Substitutions in a minibinder against 5-carboxymethyl-2-hydroxymuconate isomerase

The binder covered a surface of Cupriavidus 5-carboxymethyl-2-hydroxymuconate isomerase formed by parts of two helices and their adjoining loops. All structures and changes in binding described here came from computation, not experiment.

Target sequence: MPHLITETTRQLADRIDFAQVFAGVHRELAGHGYAQLADLKSRLLVAEVALTGDDPEAGFIVTHLVMTNARPEPVQAAMAAVVLAHTAAAVRQAAFAGNVQVCVLHRLAAQGTYGKTVVVSPGAA

Starting binder, 90 residues: NEKVEKAKKELEKQAKKEVKDGKYKGYEPVVYSWEDESEDPDRELYTFVLYLKDKNGNLVPVGGVTTYVDDDLAKKLPKEFKEKLKKVLK

Structure prediction before any mutation:
């Protein structure tokens, strides 16, 4: 079950609608059959202190794509490319003044140790 | 898993017939698969994804199917991809 943990700067978080970015990523990943839509979980973390090299005008967006079961390497690369493309497009639309490094890191959680349950809301019937 | 490997080869074979003429002529169909966690302990759940690979190694995604492994898998898997492949070839 893929998790997206996206880390970025305050300046980029203020200019990009990451909820919309995540929705687009989820739709495309599920559309390709890489994951079930309901199993995709994404969140944005904003660094209180951030620096790219020595340039205060530069930004970054780093997404950890955390898998709970291994996919073949070409599929892992395809999933990362989906995240990268949607994120890069959002940066271009934001017209950010500085250079932005957009990165995707693949992570594999230890197999057999991932736990999941669904807590059903009493009012959801 | 012998049923999974047979089904992958059959899907690649059928997809190759579908792409031999048209805009993806010369592309090689490639199927990847992985096992997913099954809610039924007596059955194996697999996901299959189909790509069309060009001569440079670039992958055009066709789609994916998650299904239980059974004796009919090699017959049913190409049917599950028929409309997905048609949309990509359009």
């Amino acid at each position: 079950m893929p998790h997206l943990i996206t880390e970025t700067t305050r300046q980029l978080a203020d200019r990009i609608d990451f909820a919309q970015v995540f929705a687009g990523v989820h739709r495309e990943l599920a559309g390709h059959g890489y994951a079930q839509l309901a199993d995709l979980k994404s969140r944005l973390l904003v660094a209180e202190v951030a620096l790219t090299g020595d340039d205060p005008e530069a930004g970054f967006i780093v997404t950890h794509l955390v898998m709970t079961n291994a996919r073949p390497e070409p599929v892992q690369a395809a999933m990362a490319a989906v995240v990268l493309a949607h994120t890069a497009a959002a940066v271009r639309q934001a017209a950010f003044a500085g250079n932005v490094q957009v990165c995707v890191l693949h992570r594999l959680a230890a197999q057999g140790t991932y736990g999941k349950t669904v807590v059903v809301s009493p009012g959801a019937a | 898993n012998e049923k999974v490997e047979k089904a992958k080869k059959e899907l690649e074979k059928q997809a190759k017939k579908e792409v031999k003429d048209g805009k993806y002529k010369g592309y090689e169909p490639v199927v990847y698969s992985w096992e997913d966690e099954s809610e039924d302990p007596d059955r194996e759940l697999y996901t299959f994804v189909l790509y069309l690979k060009d001569k440079n190694g670039n992958l055009v995604p066709v789609g994916g199917v998650t299904t239980y492994v059974d004796d009919d898998l090699a017959k049913k898997l190409p049917k599950e991809f028929k409309e997905k492949l048609k949309k990509v070839l359009k």

The binder presented three strands to this surface. The first lay along target N69 to V75, the second against target Y34, and the third beside target H32. Each mutant was made from, and compared with, the best design up to that point, termed the parent. Substitutions always refer to the binder.

The first mutant combined E35R, V49A, L59V and P61G. The E35 backbone had hydrogen-bonded to target N69, V49 and P61 had rested on target Y34 and H32, respectively, and L59 had grazed target P74. With these substitutions introduced, predicted affinity fell sharply. No reliable placement emerged, perhaps because alanine and glycine offered less packing surface.

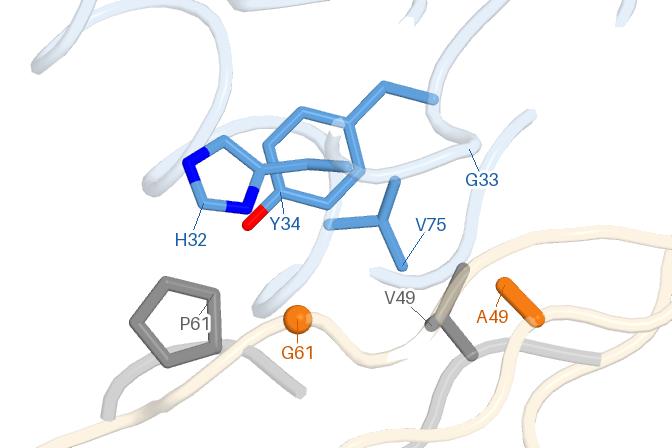
V49A and P61G near target H32, Y34 and V75, with old side chains gray, new ones orange and target residues blue. Each close-up shows one of several predicted models, with close polar atoms joined by dashes; only those that persist from model to model count as bonds in the text.

Y32F, W34D, Y51W and G64L spanned all three strands. Y32 had covered target P72, P74 and V75, and W34 target Y34, R71, P72 and V75. Y51 had packed against and hydrogen-bonded to target Y34, while G64 shared a backbone hydrogen bond with target H32. Upon substitution, the complex was predicted to form far less readily. Its geometry was uncertain, although aspartate seemed ill suited to a largely nonpolar patch.

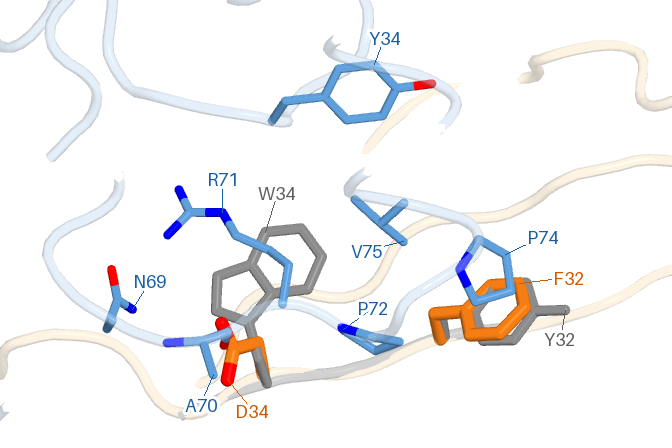
W34D and Y32F, overlaid on the parent's pose, near target Y34, R71, P72, P74 and V75.

Y32F and W34Y exchanged the rings flanking target P72 and V75 for other aromatics. The binder bearing them was predicted to underperform the parent by a wide margin. It could not be positioned with confidence, suggesting that aromatic character alone was insufficient at one or both sites.

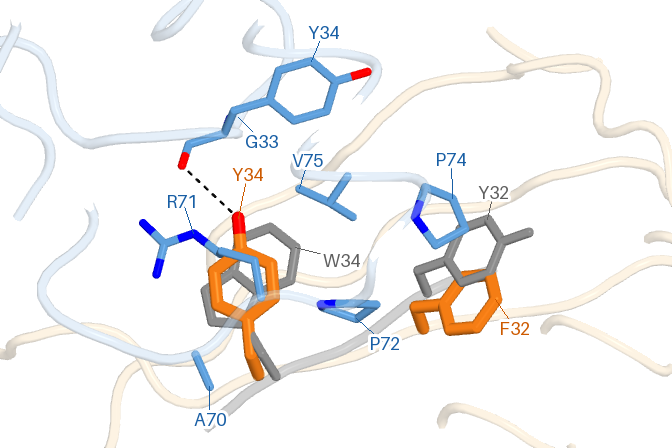
W34Y and Y32F beside target Y34, R71, P72, P74 and V75.

S33G and E35L altered the first strand, where S33 had brushed target P72 and the E35 backbone had bonded to target N69. In simulations, this variant bound far less favorably than the parent. Its contacts were unresolved, but flexible glycine may have loosened the strand.

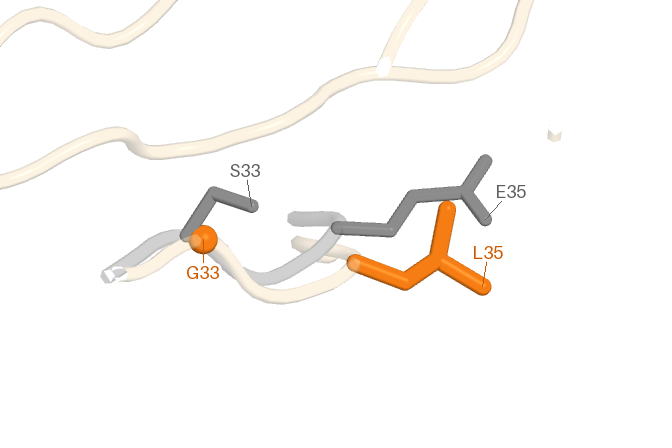
E35L and S33G, with no target residue near enough to be drawn.

L59Y and G64A replaced a leucine skimming target P74 and the glycine bonded to target H32. With both introduced, computed affinity fell. Y59 settled against target P74, but A64 only grazed target H32 and G33, without the backbone bond. Also lost were the hydrogen bond from D36 to target N69 and the packing of Y51 and P61 on target Y34 and H32. The added methyl may have hindered close backbone approach, or the tyrosine may have shifted the binder.

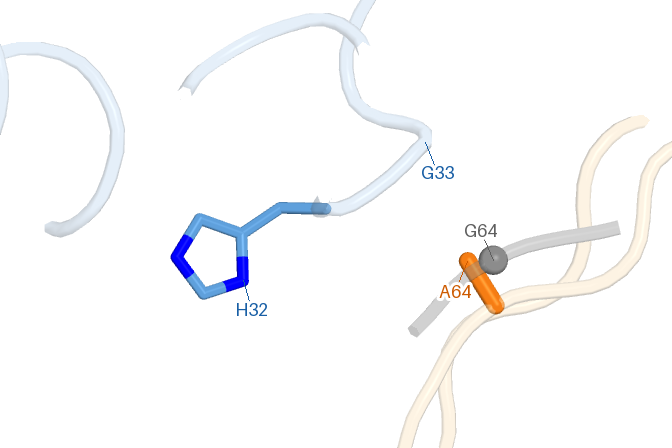
G64A beside target H32 and G33.

D36S and G63S changed the loop aspartate bonded to target N69 and a glycine in faint contact with target H32. Upon these substitutions, the modelled complex formed much less readily. No dependable arrangement was found; the shorter S36 possibly failed to reach target N69.

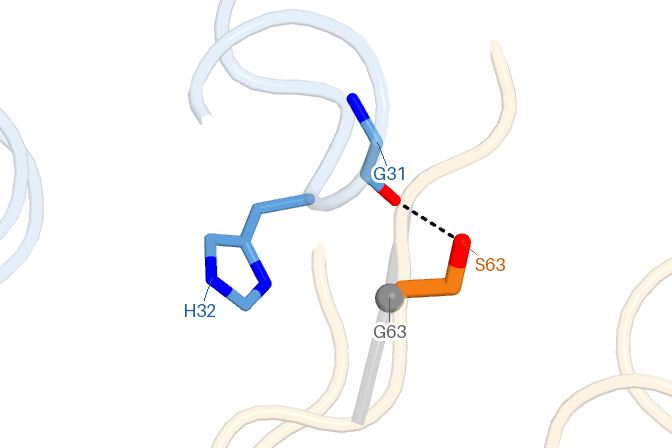
G63S beside target G31 and H32.

S33L and P61Q affected a marginal contact with target P72 and a proline resting on target H32. The binder bearing them fell far short of the parent in predicted binding. Its position was unclear, though flexible, polar glutamine may have been a poor replacement for the compact ring.

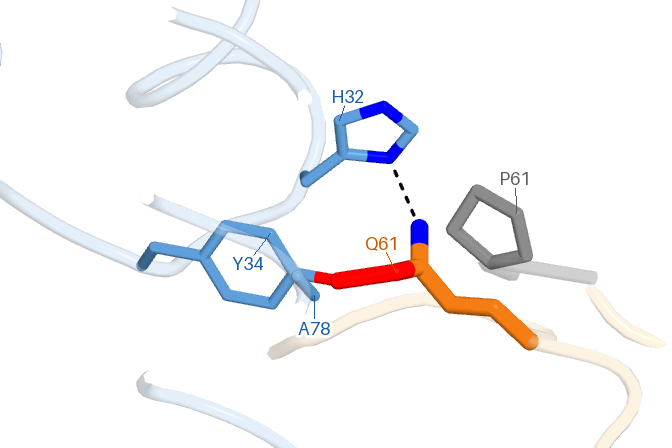
P61Q near target H32, Y34 and A78.

Y32L and D36L replaced the ring over target P72, P74 and V75 and the carboxylate bonded to target N69. In simulations, the variant bound much less favorably than the parent. New contacts could not be assigned, but leucine's lack of both a flat face and a polar group offered a plausible explanation.

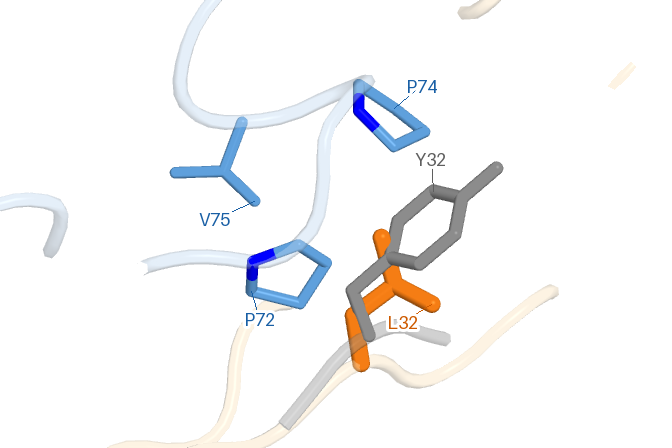
Y32L near target P72, P74 and V75.

Y32N, S33I, W34F and L59F changed both aromatics around target P72 and V75, along with the light contacts of S33 and L59 with target P72 and P74. Upon substitution, the complex was expected to form far less readily. The model settled on no clear orientation, perhaps because smaller residues at binder positions 32 and 34 covered the patch incompletely.

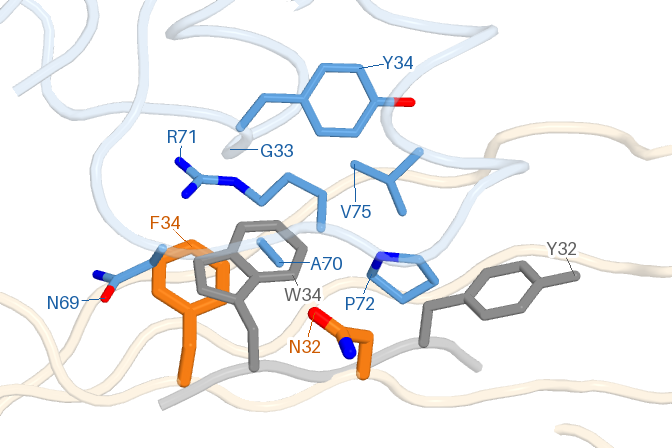
W34F and Y32N near target Y34, R71, P72 and V75.

E35W and G63S enlarged the residue whose backbone bonded to target N69 and the glycine grazing target H32. The binder bearing them was predicted to underperform the parent. W35 kept the bond and also packed against target N69, while S63 brushed target G31 and H32. These contacts did not explain the decline.

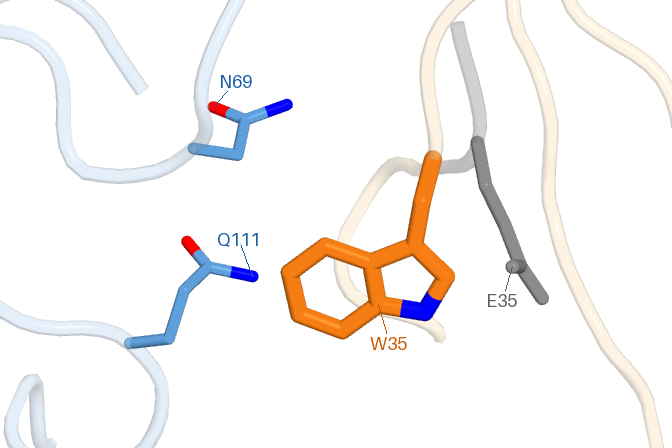
E35W beside target N69 and Q111.

S33I and G63H added bulk where small residues had only skimmed target P72 and H32. In simulations, this variant bound far less favorably than the parent. Its placement was doubtful, leaving crowding near target H32 as only one possible cause.

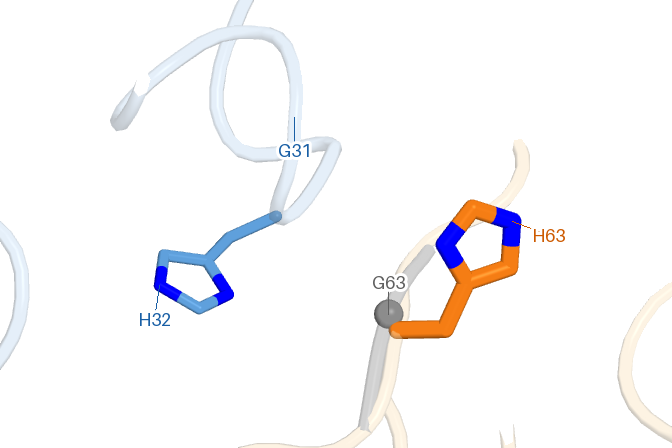
G63H beside target G31 and H32.

W34F and G63I came with V69E and K84A. W34 had bridged target Y34 and the region around target P72, G63 had grazed target H32, and V69 and K84 had made no lasting target contact. With these introduced, predicted affinity dropped steeply. No trustworthy interface emerged; a smaller ring, crowding or a disturbed binder fold could each have contributed.

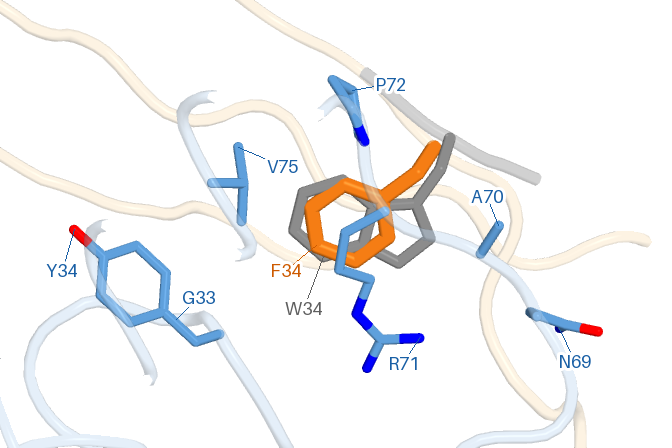
W34F near target Y34, R71, P72 and V75.

D36G and V49L removed the side chain bonded to target N69 and lengthened one lying against target Y34. Upon these changes, the computed complex formed much less readily. The structure was too uncertain to distinguish the effect of a lost bond from that of an ill-fitting leucine.

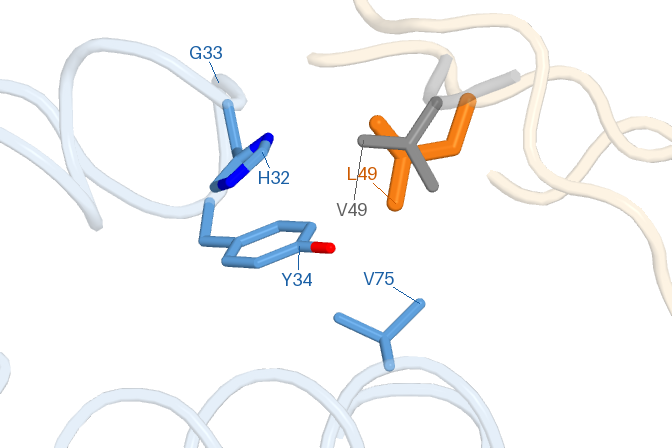
V49L near target H32, G33, Y34 and V75.

W34I and P61H replaced the tryptophan amid target Y34, R71, P72 and V75 and the proline on target H32. The binder bearing them greatly underperformed the parent in the predictions and found no convincing position. Every mutant lacking W34 had fared similarly, hinting that its broad ring mattered, although it was never changed alone.

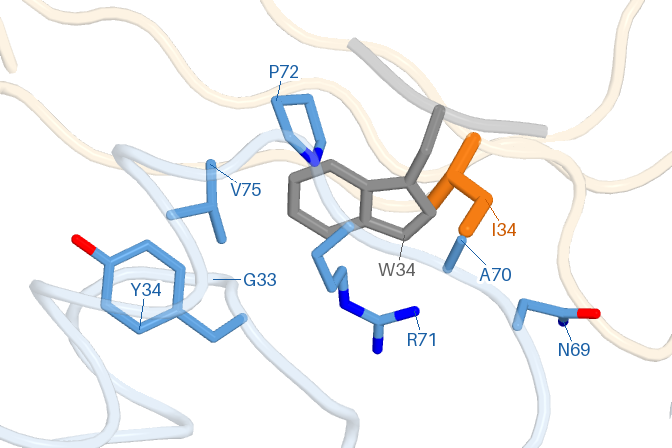
W34I near target Y34, R71, P72 and V75.

E37D and Y51F shortened a loop residue without persistent target contact and removed the hydroxyl from the tyrosine bonded to target Y34. In simulations, this variant bound far more favorably than the parent, and both substitutions were carried forward. F51 packed against target Y34 and A78, D37 made no stable contact, and the E35 backbone bond to target N69 disappeared. A wholly nonpolar ring may have fitted better beside the alanine, outweighing the lost hydrogen bonds, though a contribution from E37D could not be excluded.

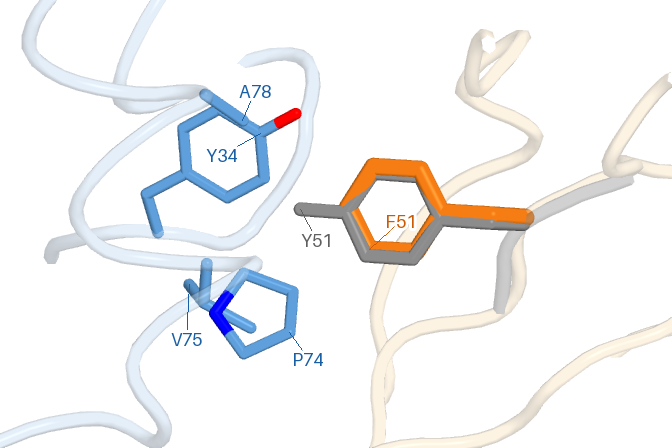
Y51F near target Y34, P74, V75 and A78.

K6E, Q14A, T66P and K84M were made on this new parent. T66, on the third strand, had lightly touched target Q36; the others lay in helices without sustained target contact. With these introduced, predicted affinity rose, and the mutant became the parent. P66 packed against target Q36, and the E35 backbone bond to target N69 returned. Proline may have supplied a rigid packing surface, but its effect was not separated from those of the helical substitutions.

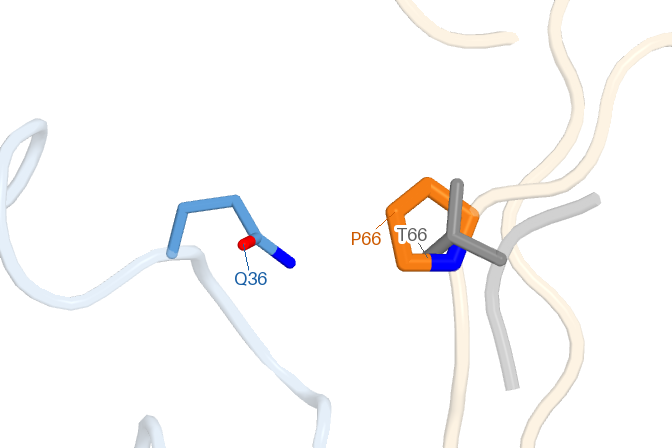
T66P beside target Q36.

E35F and F51S replaced the residue bonded through its backbone to target N69 and the ring against target Y34 and A78. Upon substitution, the complex was predicted to form less readily, and the parent was retained. F35 merely grazed target N69 and Q111, S51 kept no consistent contact, and the G64 bond to target H32 was lost. Serine was probably too small and polar to fill the ring's place, although E35F may also have contributed.

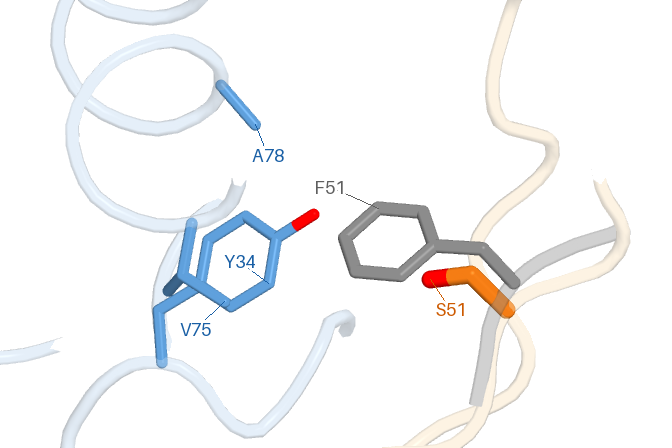
F51S near target Y34, V75 and A78.

The best design overall carried K6E, Q14A, E37D, Y51F, T66P and K84M. Its predicted binding was far better than that of the starting binder, and its interface was modelled with confidence. In this model, D37 lay against target M1 and V49 against target G33.

Final binder: NEKVEEAKKELEKAAKKEVKDGKYKGYEPVVYSWEDDSEDPDRELYTFVLFLKDKNGNLVPVGGVPTYVDDDLAKKLPKEFKEMLKKVLK

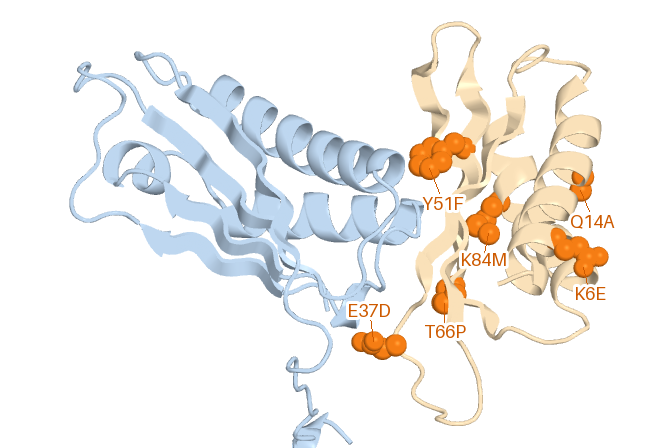
The whole final complex, with the target pale blue, the binder pale orange and side chains differing from the start as orange spheres.

Overall, the predictions favored broad aromatic cover of the target's nonpolar surface: binder Y32 over target P72, P74 and V75, binder W34 among target Y34, R71, P72 and V75, and a nonpolar ring, F51, against target Y34 and A78. Around these, they favored compact binder residues, with V49, P61 and P66 on target G33, H32 and Q36, and backbone hydrogen bonds from G64 and E35 to target H32 and N69. The best design also kept aspartates in the binder loop at 36 and 37. The predictions disfavored mutants that shrank binder residues 32 or 34, removed the ring at 51, replaced S33, E35, D36, V49 or P61, or added side chains at G63 or G64. Because every mutant combined substitutions, these preferences for individual positions remained inferences.